# Editing a minibinder against an HD/PDEase domain protein

Target, an HD/PDEase domain-containing protein from Pseudomonadota, possibly one domain of it: MWSDSDIEQTASRPFRIRPNECDVTGEVCVSQPAEVREAVKGIFRQTFPGSAFDALWMAFHDFERLFRGEYEDYLGCDTVYHDIQHTLDMTLAMARLLAGHEKVSAPADRLGHERATIGLIAALFHDAGYIRRRSEAGVLNGAEFTGQHVSRSAAFLRGYLPMIGLGQQADIAARVVHFTGYEMSVDDIELEEPKDALMGHLLGTADLMAQMADRCYLEKCRDRLYAEFVLAGVATRPAADGEGRQYTSGIDLLRQTPGFFRHAVRKRLDHKFNHVYRYIEAVCHGRNPYFEAIEQNMTHLERLIHSEDWQQLRRQPPCFTALEQPLQHVGGLVSRYLARLEMPVASPA

Starting design, an 84-residue minibinder: MSKRLARKQLANILVAQLSIYGYNPDNEEQKKMFKLITLEDLKEAMKEYGLSKEEMKKYVRAWGEVNDSDEAEDYLEEIDEEDD

The two are predicted to dock like this:
Amino acid sequence: MWSDSDIEQTASRPFRIRPNECDVTGEVCVSQPAEVREAVKGIFRQTFPGSAFDALWMAFHDFERLFRGEYEDYLGCDTVYHDIQHTLDMTLAMARLLAGHEKVSAPADRLGHERATIGLIAALFHDAGYIRRRSEAGVLNGAEFTGQHVSRSAAFLRGYLPMIGLGQQADIAARVVHFTGYEMSVDDIELEEPKDALMGHLLGTADLMAQMADRCYLEKCRDRLYAEFVLAGVATRPAADGEGRQYTSGIDLLRQTPGFFRHAVRKRLDHKFNHVYRYIEAVCHGRNPYFEAIEQNMTHLERLIHSEDWQQLRRQPPCFTALEQPLQHVGGLVSRYLARLEMPVASPA
Amino acid sequence: MSKRLARKQLANILVAQLSIYGYNPDNEEQKKMFKLITLEDLKEAMKEYGLSKEEMKKYVRAWGEVNDSDEAEDYLEEIDEEDD
């Protein structure tokens, strides 16, 4: 006679407990903008009692319109890895980091609700630079902006914040968003106030932690990020300084991911961003569920690399949900990109 | 820019999508992708992704149909002769 506890003990399946569209706690569906907004609102109000949420509510509303193609002359998100869920998950992580820091800091060291508001708005729009405008009809997919998307997001923030009455903070937000990218050295991001730099460290940490903790991170890298890198030319261009990578496949990208994590990501998290990921522990009962999920993903990846049994990297249920049409379409875009590369040079030397 | 590298990349994106959604003979974008890759590109991508024998046969047949090519028949026989 067997029991239900015997069945659960024989199935060590950490990825089955957490739904594919949910955050690291399994409690917030990060594919749903309203659920993330309400979770962030709860965190914000608990952290800053009496502070208004009106600016953030407006920013969440405008963010959703921007990504759906309903904001000004923007066409909406068409990048398959840097999508609305990616941003929502990272914004929730940013809210938790801000709350944790506020909880453990002496009053003089606290960021306060005004900086927290700006940091969360910067999180919401940190990937706005991937989104094509109507005037950019020659660009077939937002992934072509990969090399300058952070500067484009900074420009968006500079225009957006004055429209909602936060214009005095626009330049700070535009500089802080560069902590999520690689267009310049982190050390070259000029901020006068230490608290603004700290906001940037939290933002960059949220971006790295949330995406690498995703229940479907490995599948998204193989199937979505790789395709974006091909469309951007990142997978095929040699770097001028010899740091460039050529990825022949999504599997090749995954084979290189453990090295990238150990050397590039940990360098940012542990040194450049000064271990600010630890603030999660203050709001998650002494644990960091983002790092727990990252370790699970990396352990699984190392096992796949060793065994080369890549069929095991197919989640059930599938990790691609109601937003699958953009992914299905990306093959056609890569075909058109490839056709442009094959266009004959009429007079080769 | 290597045309061979670009074809390998397209083949790997195609195989990833086939493994998720399957082949649809009415999907003109899938057909365009099949037309731009060689059978060797497809074979390498399918083996790297670890597709099952049944899946590999299905997509090799699709490649042969789209390209109107007899080249696929020899490889289909090779797949059948491999150890189960």

The site was largely helical. It included a hydrophobic surface formed by target Y226, A227, V230, V334 and L338, a loop at target 247–249 offering hydrogen bonds, and charged residues such as target R255, R314 and E342. The binder's first helix supplied most of the contacts.

All complexes here were modelled, and all binding outcomes were predicted from them rather than measured. Each candidate was compared with the baseline, meaning the best design up to that point. Residues belong to the binder unless marked as the target's.

## Candidate 1: G50T

With G50T installed, the design was predicted to be an equivalent binder. The loop glycine had only grazed target Q311, whereas threonine hydrogen-bonded to the backbone of target W310 and, through its own backbone, to target Q311. New polar contacts may merely replace bonds to water. The edit was dropped.

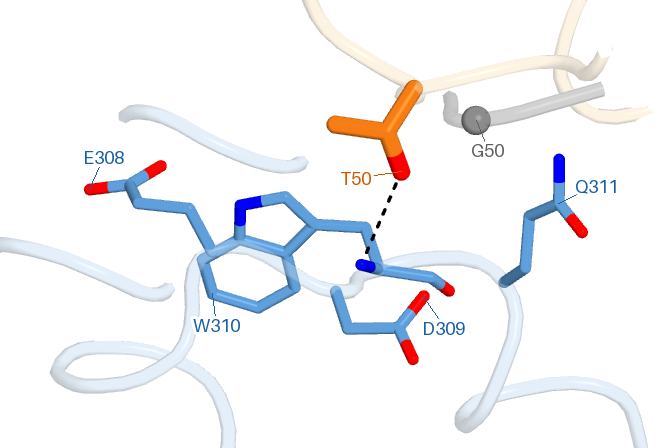
G50T near target E308, D309, W310 and Q311, with the old residue in gray, the new one in orange and the target's residues in blue. The close-ups each come from a single predicted structure, whose polar contacts are dashed; the text follows the consensus of the predictions, so the two can differ.

## Candidate 2: L51E

L51E seemed to leave predicted affinity intact. The loop leucine had brushed target Q311 and R314, and glutamate formed a salt bridge with that arginine. Water screens such charge pairs, which may explain the lack of benefit. The baseline stayed as it was.

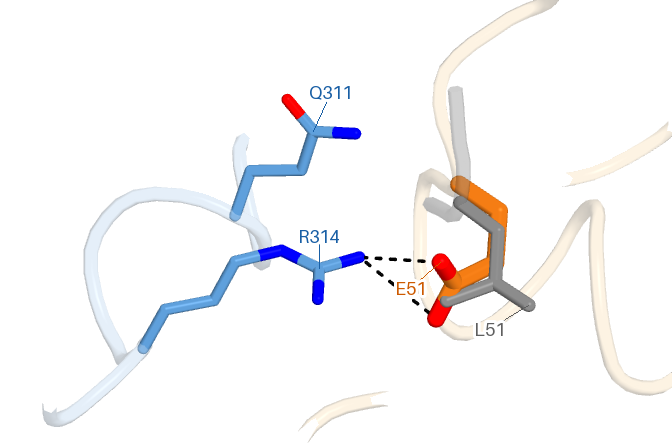
L51E beside target Q311 and R314.

## Candidate 3: N12L

Against the baseline, N12L lowered computed affinity for the target. In the first helix, asparagine had hydrogen-bonded to the backbone of target T248. Leucine still rested on target S249 but could not make that bond, and nearby Q9 lost its bonds to the backbone of target A235 and Y247. The target loop apparently favored a polar partner, and N12 was kept.

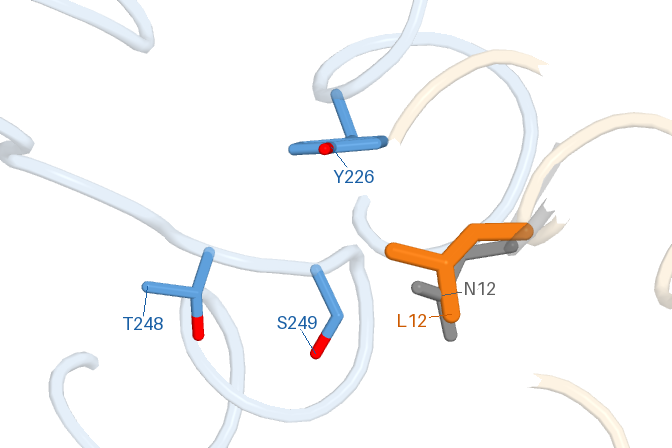
N12L with target Y226, T248 and S249.

## Candidate 4: Q17L/E48W

With Q17L/E48W, the binder was predicted to grip the target far worse. Q17, in the first helix, had bonded to the backbone of target L327. E48, in the third, had a hydrogen bond to target S249, contact with target I251 and a salt bridge to target R255. The edited binder could not be placed reliably, so its contacts were unknown. Replacing polar groups with hydrophobic ones was a plausible cause, but neither edit could be blamed alone. Both were discarded.

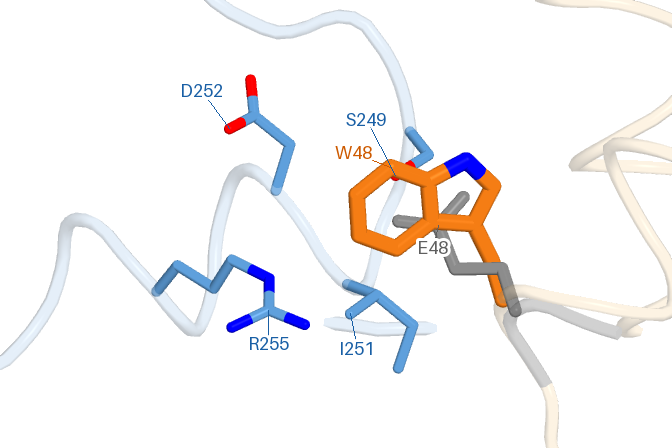
E48W with target S249, I251, D252 and R255.

## Candidate 5: S52T

In the model, S52T appeared to leave the binder better at binding the target. Neither residue made lasting contact from this loop position. Elsewhere, M1 left target L341 and Q9 lost its bond to target A235, so the contacts did not explain the gain. S52T entered the baseline.

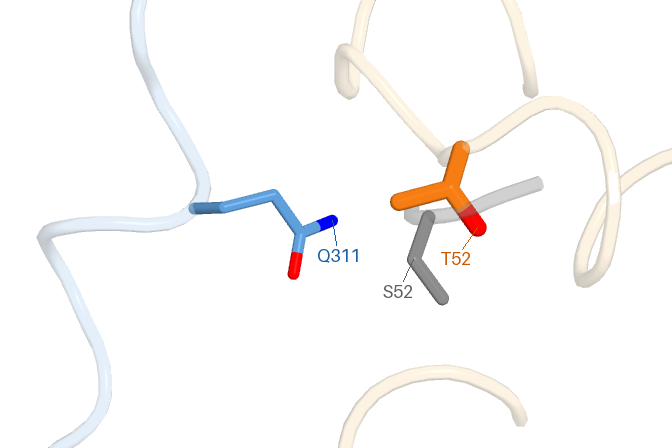
S52T near target Q311.

## Candidate 6: E29W

Once E29W was made, the binder was expected to hold the target more loosely than the baseline did. Glutamate in the second helix had lain against target G332, while tryptophan lay against target Q328 instead. The large ring may have fitted poorly where glutamate had sat. E29 was retained.

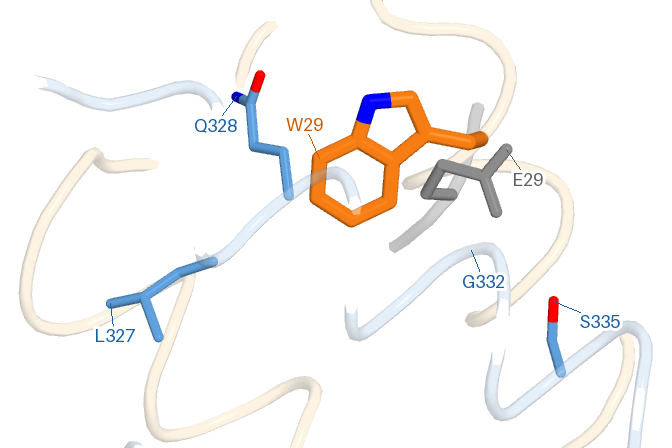
E29W with target L327, Q328, G332 and S335.

## Candidate 7: A6K

With A6K installed, the design was predicted to be a far inferior binder. Alanine in the first helix had touched target L338, and lysine also reached target L341. However, Q9 and I13 both lost target V230, and L10 lost target V334. Accommodating lysine may have shifted the helix on the hydrophobic surface, a cost that new contacts elsewhere did not repay. A6 stayed.

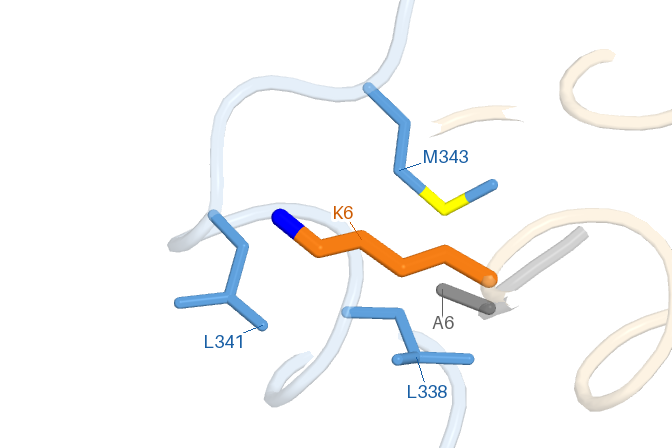
A6K beside target L338, L341 and M343.

## Candidate 8: A16I/E55H

A16I/E55H seemed to enhance predicted affinity. In the first helix, isoleucine settled against target D223, which alanine had scarcely reached. Position 55, in the fourth helix, had no stable contact in either design. N12 gained contact with target Y226 and L36 with target L338, although some other packing was lost. Better filling of space at position 16 was a plausible reason, but the edits were not separated. Both were carried forward.

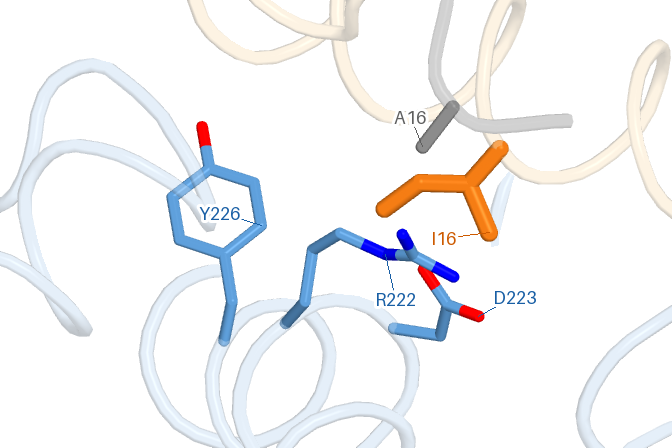
A16I with target R222, D223 and Y226.

## Candidate 9: Q9H

Relative to the baseline, Q9H raised computed affinity. Glutamine in the first helix had touched target V230 and bonded to target Q246 and the backbone of target Y247. Histidine lay against target Y226, V230 and T248 and hydrogen-bonded to that tyrosine, as N12 now did too. A compact, polar ring seemed suited to a spot offering both packing and a hydrogen bond. Q9H joined the baseline.

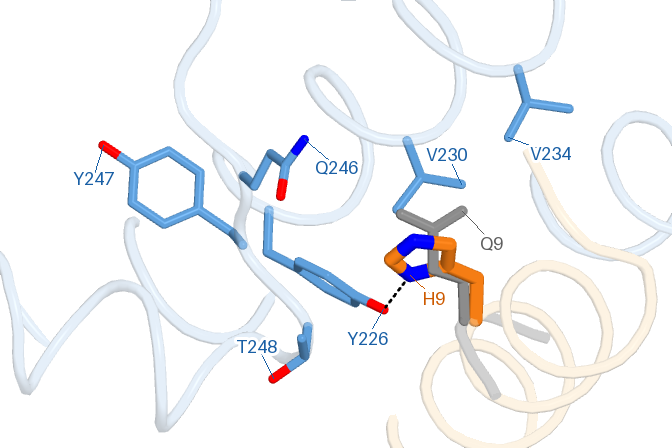
Q9H among target Y226, V230, Q246, Y247 and T248.

## Candidate 10: H9Y

With H9Y, the modelled binder gripped the target far worse. Tyrosine still touched target Y226 and V230, but lacked histidine's hydrogen bond and its contact with target T248. N12 also lost its bond to target Y226, and Y21 its bond to the backbone of target L327. An aromatic ring alone was apparently insufficient, and its size and polar geometry probably mattered. H9 remained.

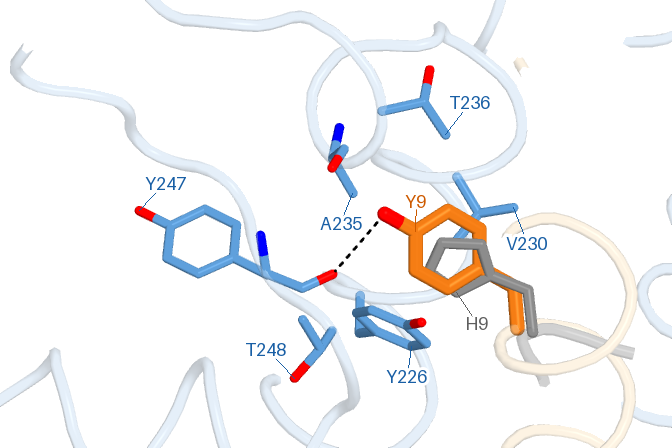
H9Y among target Y226, V230, A235 and T248.

## Candidate 11: K3M

In the model, K3M appeared to leave the binder worse at binding the target. Lysine, early in the first helix, had rested against target E342, whereas methionine found no lasting partner. The bond from N12 to target Y226 also disappeared. A positive charge may have suited the acidic neighbor, even without a salt bridge. K3 was kept.

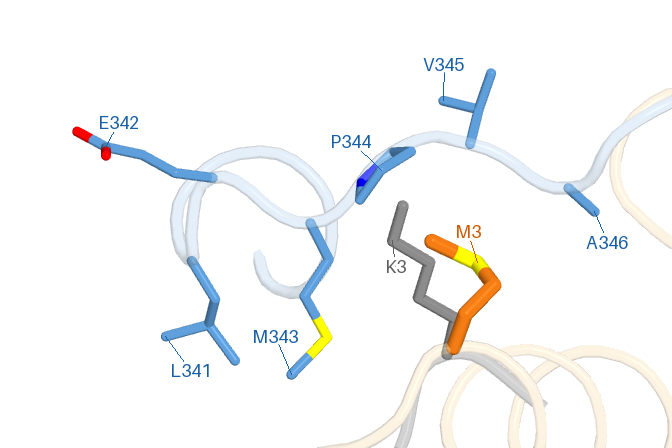
K3M near target L341, E342, M343 and P344.

## Candidate 12: I20L/E48D

Once I20L/E48D was made, the binder was expected to hold on about as tightly as the baseline. In the first helix, leucine gave up isoleucine's contact with target F320 and only skimmed target D223 and L327. The shorter aspartate kept target S249 and I251 but lost the salt bridge to target R255. These losses were perhaps minor, or offset by gains such as I13 meeting target V230. Neither edit was adopted.

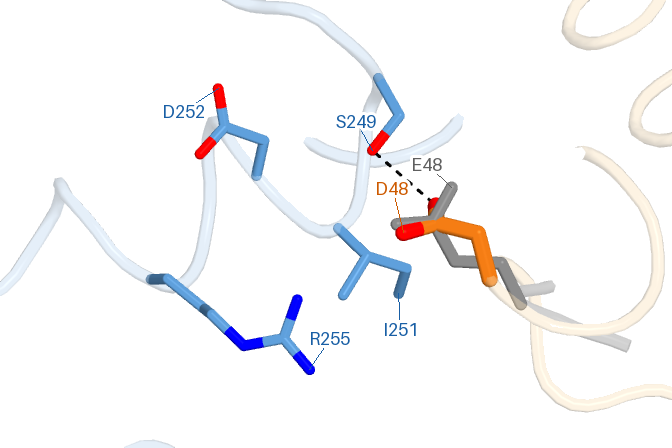
E48D with target S249, I251, D252 and R255.

## Candidate 13: R7S

With R7S installed, the design was predicted to be an inferior binder. Arginine had made only glancing contact with target L338, and serine made none that lasted, so direct contacts explained little. Both N12's hydrogen bond and I16's contact with target Y226 were lost. Serine's lower helix propensity might have unsettled the first helix. R7 stayed.

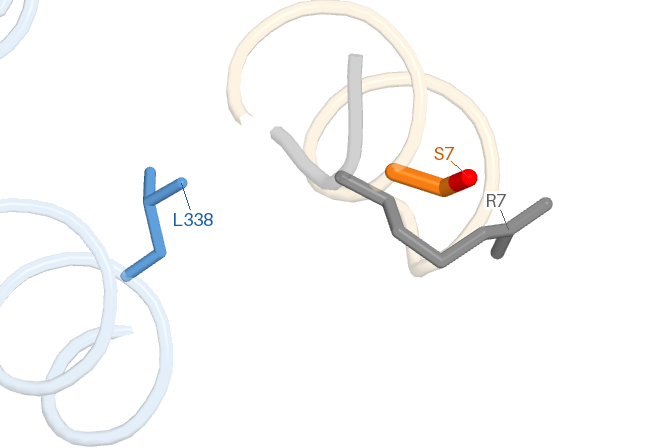
R7S near target L338.

## Candidate 14: E48K

E48K seemed to leave computed affinity intact. Lysine gave up the hydrogen bond to target S249 and the salt bridge to target R255, only brushing the nearby surface. Tolerance of a reversed charge suggested that these bonds were dispensable. That cast suspicion on Q17L in the earlier Q17L/E48W pair, although tryptophan's bulk remained a possible cause. The baseline kept E48.

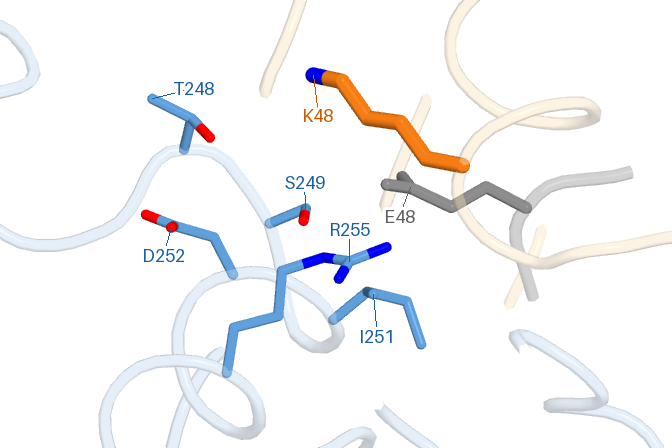
E48K with target T248, S249, I251, D252 and R255.

## Candidate 15: A6R

A6R kept predicted affinity at baseline. Arginine preserved alanine's contact with target L338, reached target L341 and formed a salt bridge with target E342, which K3 no longer touched. Length and positive charge alone therefore could not explain the A6K result. The bridge may have compensated for a long side chain, though the baseline had also changed since then. A6 was retained.

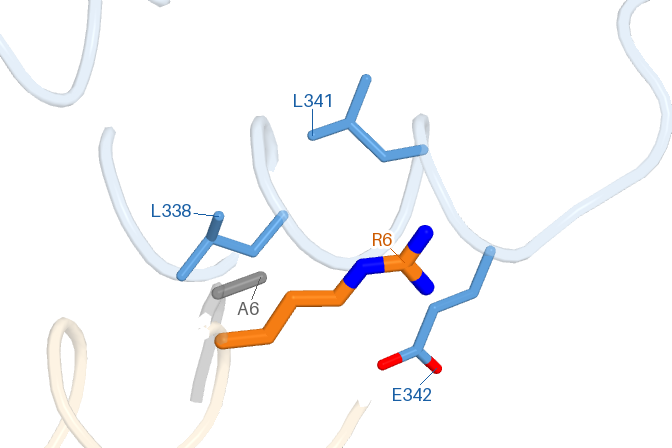
A6R beside target L338, L341 and E342.

## Candidate 16: H55E/E65K

With H55E/E65K, the binder was predicted to grip the target about the same. Both positions lay in the fourth helix. Where histidine had lacked a regular partner, the restored glutamate formed a salt bridge with target R314, while position 65 had no persistent contact before or after. This hinted that H55 had contributed little to A16I/E55H, although E65K clouded the comparison. Neither edit was kept.

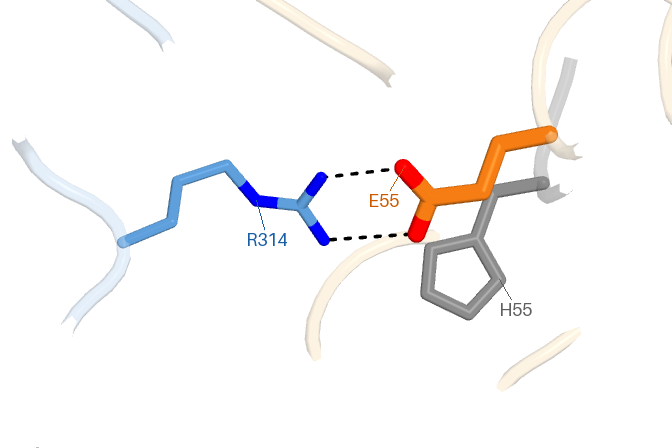
H55E beside target R314.

## The design with Q9H/A16I/S52T/E55H

The best design overall was candidate 9: MSKRLARKHLANILVIQLSIYGYNPDNEEQKKMFKLITLEDLKEAMKEYGLTKEHMKKYVRAWGEVNDSDEAEDYLEEIDEEDD

It was predicted to bind far better than the starting design, and its interface was modelled with confidence.

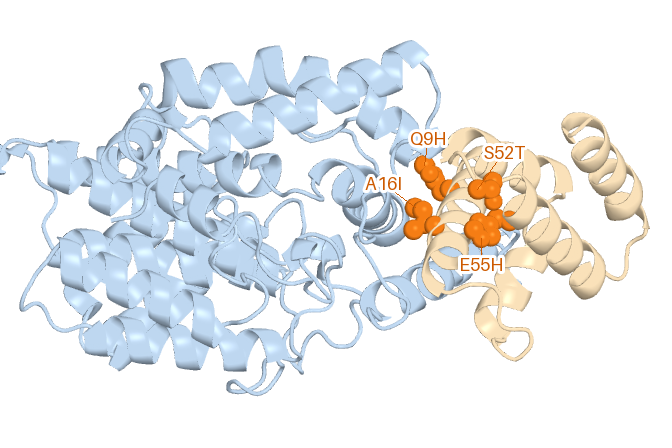
The whole final complex, with the target in pale blue, the binder in pale orange and the side chains that differ from the start as orange spheres.

## What this target wants from a binder

The predictions favored a first helix combining hydrophobic packing with well-placed polar groups. Histidine did best of the residues tried at position 9, and asparagine beat leucine at 12. Both bonded to target Y226, and N12 lost that bond in every later candidate that fared worse. Around them, A6 and L10 covered target L338, aliphatic I13 and I16 met target Y226, and I20 met target F320. Q17 and Y21 supplied hydrogen bonds to the target backbone, though neither was tested alone. Lysine was preferred to methionine at 3, and arginine to serine at 7.

Beyond that helix, M33, L36, E48 and Y49 extended the interface, with position 48 accepting either charge. Threonine was favored at 52 for reasons the contacts did not reveal. Extra salt bridges to target R314 or E342 brought no predicted gain. The models argued against tyrosine at 9, lysine at 6 and the Q17L/E48W pair most strongly, and also against tryptophan at 29 and the loss of a polar side chain at 12.